# A two-helix minibinder against a restriction endonuclease

A tryptophan was the most distinctive residue of this site, a broad aromatic side chain on a helical surface rich in lysines. The target was a restriction endonuclease, or possibly one domain of it, and the binder was a 68-residue design of two helices joined by a loop. All structures and outcomes here were computed, by comparing predicted interfaces, and none was measured.

Target sequence: MPFLCHTIRVKGTDMYPKKLQEVLAFLNSIQIDIAEGHEDGRVNSITDEDTLIDLLIEEFGADNIIKPPPRCWWDVKIFGYFFNIKSSGYDAADNFSSKSAILWALTSLSEKDVVIKGRDQWKQFQDRLKDAKDTDNNRDYYILSINKNTNEVHLSSLKTLNRITSNGNNLPFQINWKHNITTVNRTHRQAYDFLVQCYKESVSKKLSQHDDYESL

Starting binder: MSALARRLLRRRRRLRRRLRRVIRHMDSGDYDDDDIDELFRLFDEWDDNRSKIRRYRRRRRRRRRRRR

Predicted structure:
Amino acid sequence: MPFLCHTIRVKGTDMYPKKLQEVLAFLNSIQIDIAEGHEDGRVNSITDEDTLIDLLIEEFGADNIIKPPPRCWWDVKIFGYFFNIKSSGYDAADNFSSKSAILWALTSLSEKDVVIKGRDQWKQFQDRLKDAKDTDNNRDYYILSINKNTNEVHLSSLKTLNRITSNGNNLPFQINWKHNITTVNRTHRQAYDFLVQCYKESVSKKLSQHDDYESL
Amino acid sequence: MSALARRLLRRRRRLRRRLRRVIRHMDSGDYDDDDIDELFRLFDEWDDNRSKIRRYRRRRRRRRRRRR
């Protein structure tokens, strides 16, 4: 059947690299097998990060699925792309505070140069982020989120998140995964502007908090 | 109240006013990259001042516990 393949596409992930679409399809095939009781009992859930990474290594090979060194800013490298892995009930927001991941996605800095060390980490982050507005790259920082209740796996990235909120504390991004199943295709500049807007909202909330006026 | 405490509170008030001004301007939608740089700079100064206030509060609480 040589003429059928172009009309059968998996929608919702077309904006991501094809290899990552294959990874997502694989993980969701395992999720279906777990739900129907077809797994050999050794894998009852893919919500454990180490179990998920081991499954990926078995399917795609250790040359393509790279575990990080200790204390690394990324959880796994998949076909050369950097990932965070998040298991969640999808019922509350998670904090996302990785300055290095944001620098990787938004700058042209090397893998080593996105690492922030020592004192004044916010100043280091802000100084490096200043050049992001003049950068135009295809880099991103990807996220595999897993619903603990359903074992469904979703693919997103810093540049494609639909909704980021803040509680006003030290510029933490808060992400509720139920709001990020559908994602937004953005240019680099649109992604930068979106994250600046989230930062501005975080600052605005922090300035409104009454405890900042406590007497000394 | 010490001179240090007064200085920290005046700087906090000044930084809050400047931050609100930049945010209000950016909310209008007619802002540029210089406004973004100003927002980052002012918040860094705000966070630095906040850290100094927290250290001052910790030192004051320890001194009060020892002496009373």

The site comprised a target stretch running from around Trp122 to Lys133, a helix carrying Val196, Tyr199, Val203 and Leu207, and a tail ending in Leu216. The binder's second helix reached all of these, while its first lay against the latter helix and the tail. Every change was made in the binder, and each mutant was built on the best design so far and compared with it.

## The middle of the second helix and the flank of the first

The first mutant, p.Phe40Tyr, greatly underperformed the starting design in silico. Phe40, in the second helix, had rested against the target's Gln126, Leu129 and Tyr199, whereas the tyrosine version could not be placed on the target with confidence. The only added group was a hydroxyl, so I inferred that this largely nonpolar recess had either no room or no hydrogen-bonding partner for it.

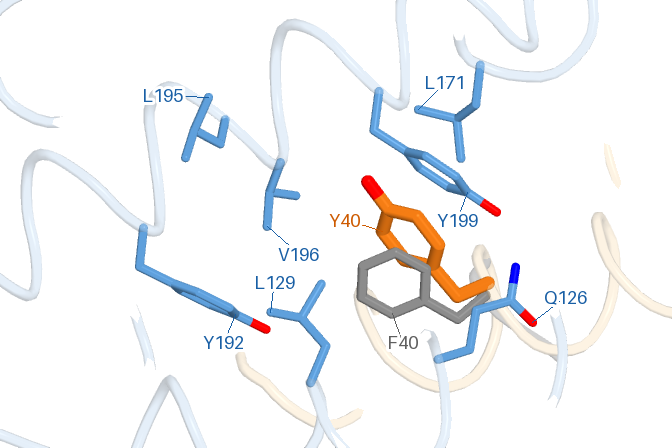
The p.Phe40Tyr change laid onto the earlier design's pose, with the old side chain in gray, the new one in orange and target residues, including Gln126, Leu129 and Tyr199, in blue. Throughout, dashed lines are the polar contacts of just the one model drawn; the text counts only contacts that most of the models share.

With p.Arg16Phe and p.Ile36Asn together, the modelled interaction became much weaker. Arg16, in the first helix, had only grazed the target's Leu207, and Ile36, in the second, had leaned on the target's Val196. No reliable binding mode emerged for the mutant. A polar amide is a poor partner for valine, and a bulky ring might have crowded position 16, but the two effects could not be separated.

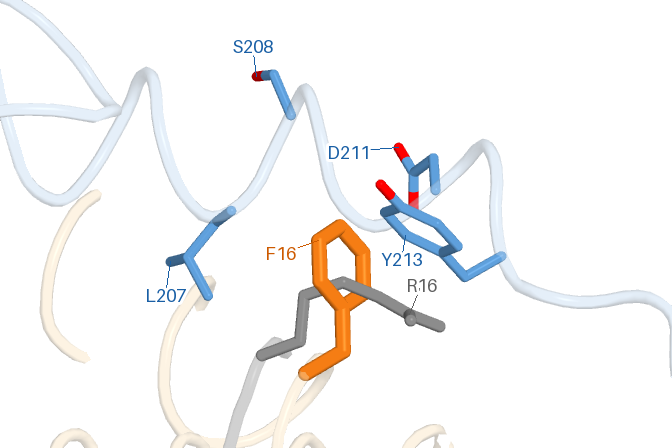
The p.Arg16Phe change beside the target's Leu207, Ser208, Asp211 and Tyr213.

Next came p.Arg16Thr, which outperformed the starting design in silico. Threonine, like arginine, made only glancing contact with the target's Leu207. Elsewhere, the binder's Arg20 gained a salt bridge to the target's Asp211, and its Arg57 stopped packing against the target's Glu214. The shorter, uncharged side chain may have left Arg20, a helical turn away, freer to find its partner. This mutant became the best design so far.

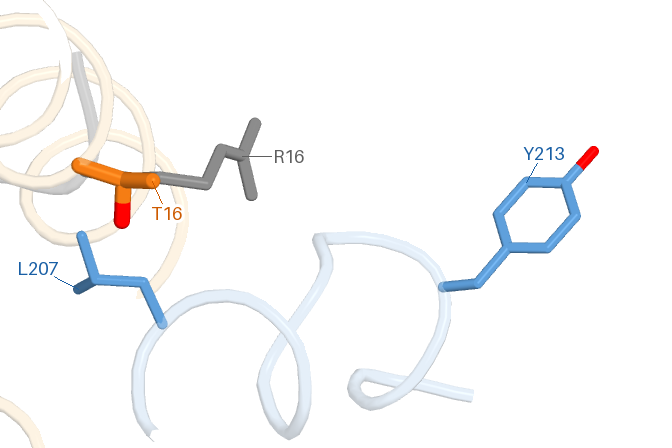
The p.Arg16Thr change near the target's Leu207 and Tyr213.

## The second helix, from the target's tail to Trp122

The change p.Ile53Lys weakened the modelled interaction and was dropped. In the best design so far, Ile53, toward the far end of the second helix, had no persistent contact with the target, while lysine formed a salt bridge with the target's Glu214. The contacts did not explain the loss, though they showed that a new ion pair need not improve a prediction.

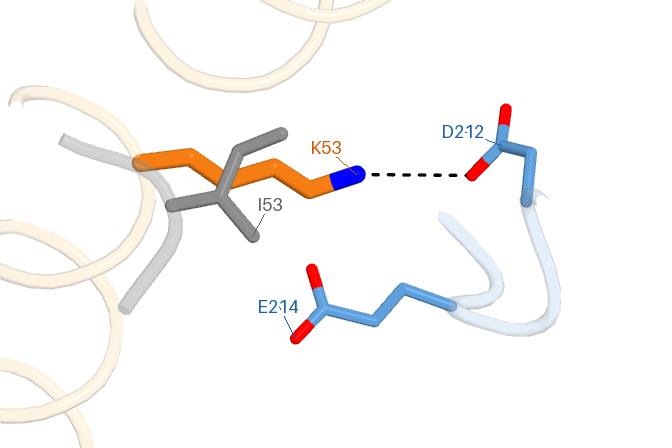
The p.Ile53Lys change with the target's Asp212 and Glu214.

The double mutant carrying p.Phe43Met and p.Asp47Leu gave a stronger modelled interaction. These positions lay a turn apart in the second helix. Phe43 had touched the target's Trp122, Val203 and Lys206; methionine kept Trp122 and Val203 and exchanged Lys206 for Gln126. Asp47 had found no lasting partner, but leucine settled against the target's Trp122 and Lys123. The binder's Ile23 also reached the target's Val203, and Phe40 gained a backbone hydrogen bond with the target's Gln126, although the binder's Arg58 came near the similarly charged Arg119 of the target.

A flexible methionine and a leucine plausibly made a better nonpolar cover for the indole ring and the lysine's hydrocarbon stem. Neither change could be credited alone, and both were carried forward.

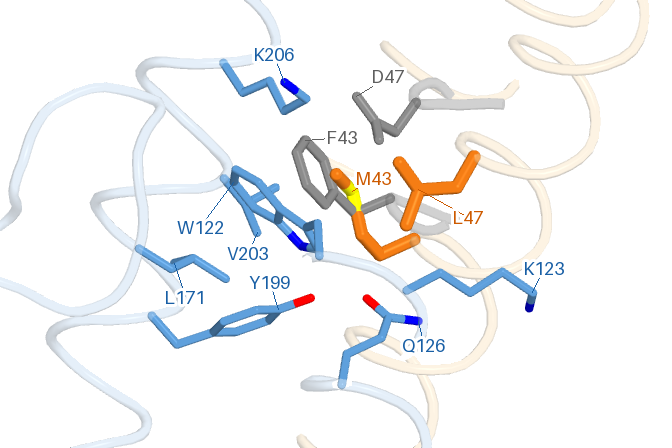
The p.Phe43Met and p.Asp47Leu changes among the target's Trp122, Lys123, Gln126, Val203 and Lys206.

The following mutant, p.Met43Ala, underperformed in silico, so methionine stayed. Alanine touched the target's Tyr199 but gave up Trp122, Gln126 and Val203. The first helix also adjusted: the binder's Leu19 replaced Ile23 against the target's Val203, and Thr16 lost its contact with the target's Leu207. Position 43 apparently needed enough length to span the gap between the target's helices.

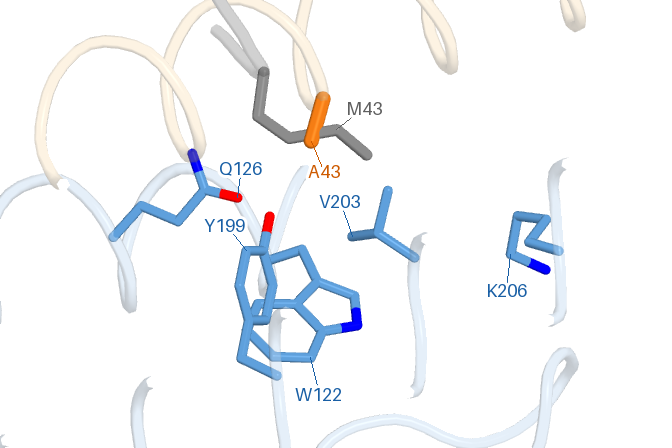
The p.Met43Ala change with the target's Trp122, Gln126, Tyr199 and Val203.

## The connecting loop and the patch around Lys123

In the binder's loop, p.Tyr31Phe left the modelled interaction essentially unchanged. Tyrosine had formed a hydrogen bond with the target's Gln197, and phenylalanine instead lay against Gln197 and Asp193. Either the hydrogen bond was worth little or the packing made up for it. Tyrosine was retained.

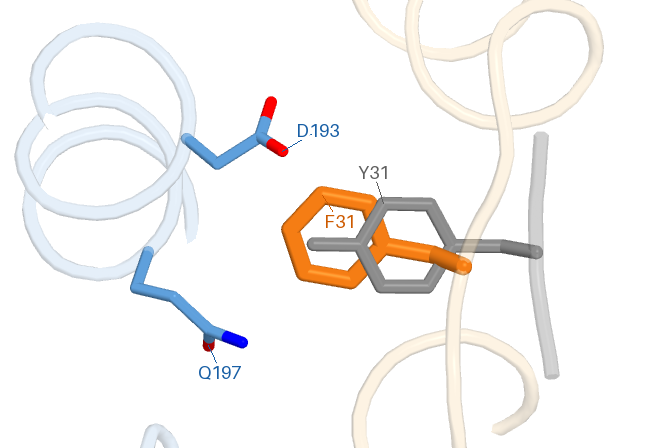
The p.Tyr31Phe change beside the target's Asp193 and Gln197.

Back in the second helix, p.Leu47His with p.Asp48His made the modelled interaction weaker. His47 touched the target's Lys206 in place of Trp122 and Lys123, and His48 found no regular partner where aspartate had formed a salt bridge with Lys123. The binder's Phe40 also lost the target's Lys130, and Met43 traded the target's Gln126 for Tyr199. Histidine offers neither leucine's nonpolar surface nor aspartate's negative charge, so either substitution, or both, could have been responsible. Neither was kept.

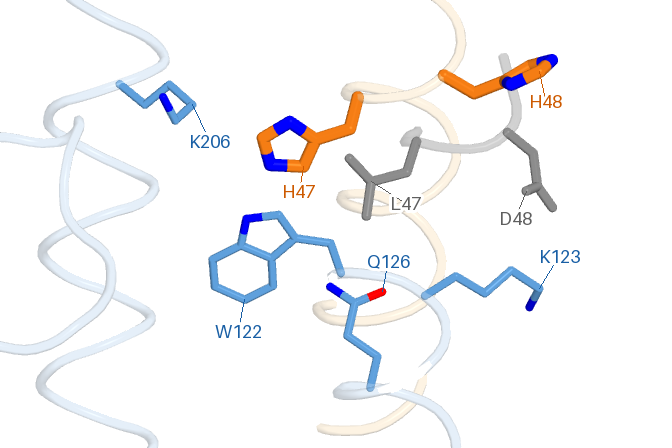
The p.Leu47His and p.Asp48His changes with the target's Trp122, Lys123 and Lys206.

The loop change p.Tyr31Gln performed on a par with the best design so far in silico. Glutamine preserved the hydrogen bond to the target's Gln197, packed against that residue and also bonded to the backbone of the target's Asp193. Since aromatic and amide side chains fared alike, this position seemed permissive. Tyrosine again stayed.

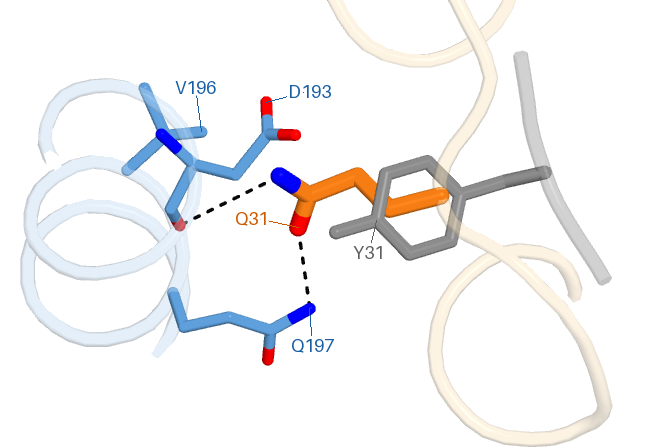
The p.Tyr31Gln change near the target's Asp193, Val196 and Gln197.

## Charged residues along both helices

Little happened to the modelled interaction with p.Arg20Phe, which was not adopted. This first-helix position gave up its salt bridge to the target's Asp211 and laid a ring against the target's Ser204 and Leu207. The binder's Arg58 also moved clear of the target's Arg119. These gains may have offset the lost ion pair, but the result cautioned against crediting that pair for the earlier improvement at position 16.

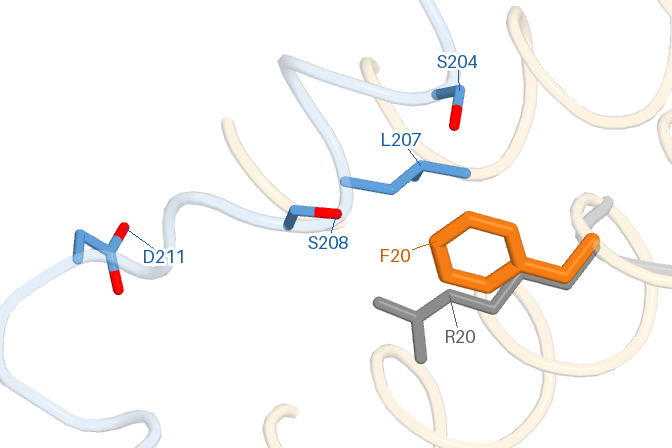
The p.Arg20Phe change with the target's Ser204, Leu207 and Asp211.

The p.Asp44Gly mutant outperformed the best design so far in silico and took its place. Asp44, in the second helix, had formed a salt bridge with the target's Lys123 but also sat close to the target's Asp127. Glycine merely brushed Lys123 and Gln126, and some packing was lost, between the binder's Leu39 and the target's Tyr199 and between Met43 and the target's Gln126. Glycine usually destabilizes a helix, so my inference was that relief from charge repulsion or crowding outweighed these costs.

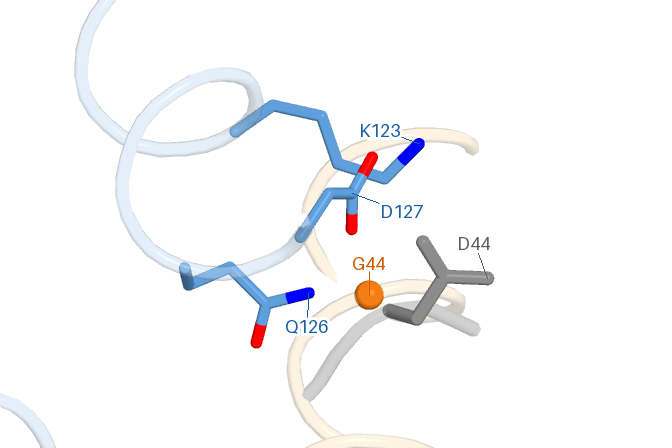
The p.Asp44Gly change beside the target's Lys123, Gln126 and Asp127.

For p.Arg12Ser, in the first helix, the modelled interaction held about level. Arginine's salt bridge with the target's Glu214 disappeared, and serine made no consistent contact. Meanwhile the binder's Arg50 left the vicinity of the target's Lys206 and both packed and hydrogen-bonded with the target's His210. The salt bridge looked dispensable, perhaps because of this compensation, but with no gain Arg12 remained.

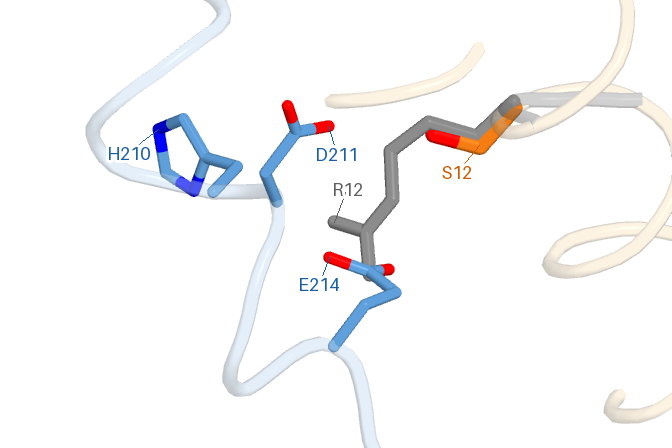
The p.Arg12Ser change near the target's His210, Asp211 and Glu214.

## The surface around Gln126 and Lys133

Combining p.Phe40Ile and p.Trp46Phe in the second helix weakened the modelled interaction sharply. Phe40 had by now been nestled among the target's Gln126, Leu129, Lys130, Val196 and Tyr199; isoleucine kept only the packing on Gln126. Phe46 retained tryptophan's contacts with the target's Lys206 and Leu207 but lost His210. The binder shifted, and Met43 came off the target's Trp122. The shorter, branched isoleucine probably filled the recess poorly, although the smaller ring at position 46 could have contributed. Both changes were discarded.

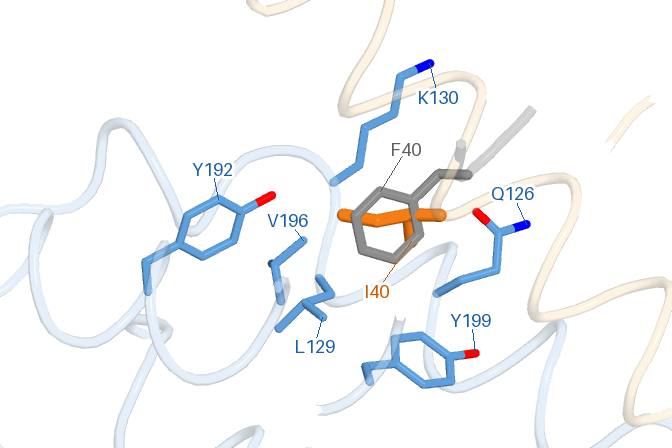
The p.Phe40Ile change with the target's Gln126, Leu129, Lys130, Val196 and Tyr199.

On its own, p.Phe40Gly underperformed by a wide margin in silico and was set aside. All the ring's packing vanished, leaving a backbone hydrogen bond with the target's Trp122. The binder took up a different position, with Tyr31 leaving the target's Gln197 for Asp193 and Lys133. Together with the tyrosine mutant, this suggested that a closely fitting, nonpolar ring held the binder in register.

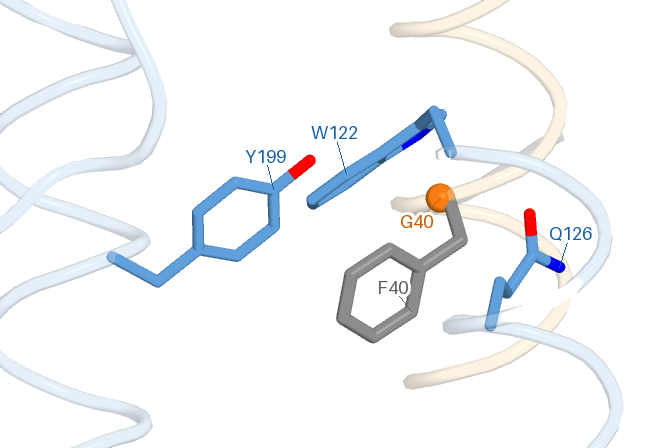
The p.Phe40Gly change, with the old binder laid onto the new pose, beside the target's Trp122, Gln126 and Tyr199.

A far weaker modelled interaction followed p.Asp37Trp, which was not carried forward. Asp37, early in the second helix, had formed a salt bridge with the target's Lys133. Tryptophan lay against the target's Gln126 and Lys130 instead, while the binder's Phe40 lost Lys130 and Leu47 lost the target's Lys123. The change removed a complementary charge and probably intruded on the packing of Phe40 as well.

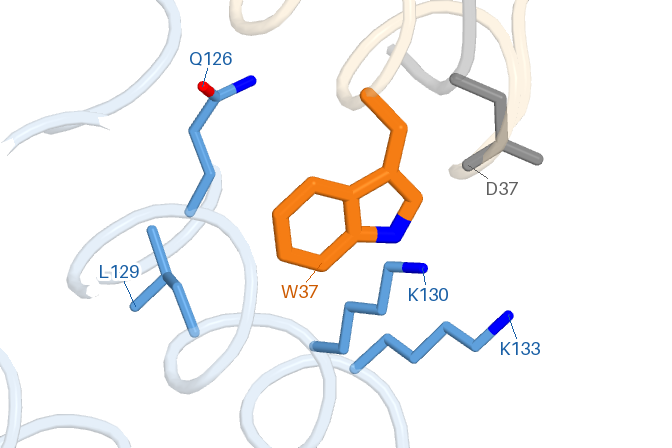
The p.Asp37Trp change among the target's Gln126, Leu129, Lys130 and Lys133.

## The assembled interface

The best design overall carried p.Arg16Thr, p.Phe43Met, p.Asp44Gly and p.Asp47Leu. It far outperformed the starting design in silico, and its interface was predicted with confidence.

Final binder: MSALARRLLRRRRRLTRRLRRVIRHMDSGDYDDDDIDELFRLMGEWLDNRSKIRRYRRRRRRRRRRRR

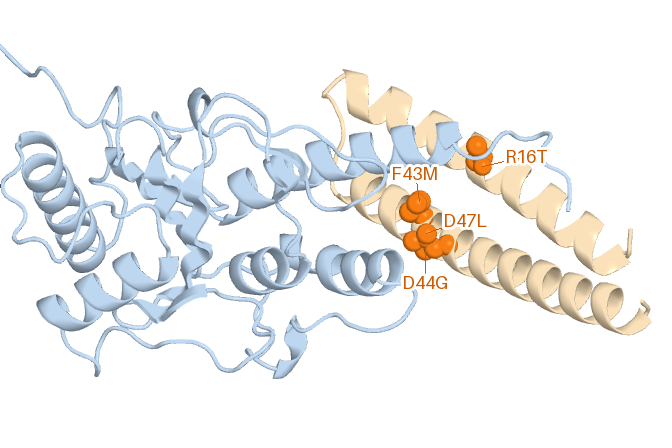
The whole final complex, with the target in pale blue, the binder in pale orange and the side chains that differ from the start as orange spheres.

The predictions favored a nonpolar core along the binder's second helix: phenylalanine at 40 against the target's Leu129, Val196 and Tyr199, with methionine at 43 and leucine at 47 covering the target's Trp122. The binder's Trp46, Leu19 and Ile23 extended this surface toward the target's Val203 and Leu207, though none was changed alone. Around the core, the models favored aspartate at 37 facing the target's Lys133 and small, uncharged residues at 16 and 44. Asp48, paired with the target's Lys123, was only ever replaced alongside Leu47. Binder positions 12, 20 and 31 tolerated the alternatives tried.

The predictions argued against adding a hydroxyl or removing the ring at binder position 40, truncating 43, placing a bulky aromatic at 37, introducing histidines together at 47 and 48, or putting lysine at 53. They favored judging each charge by all its neighbours, since the acid at 44 was better removed despite its salt bridge.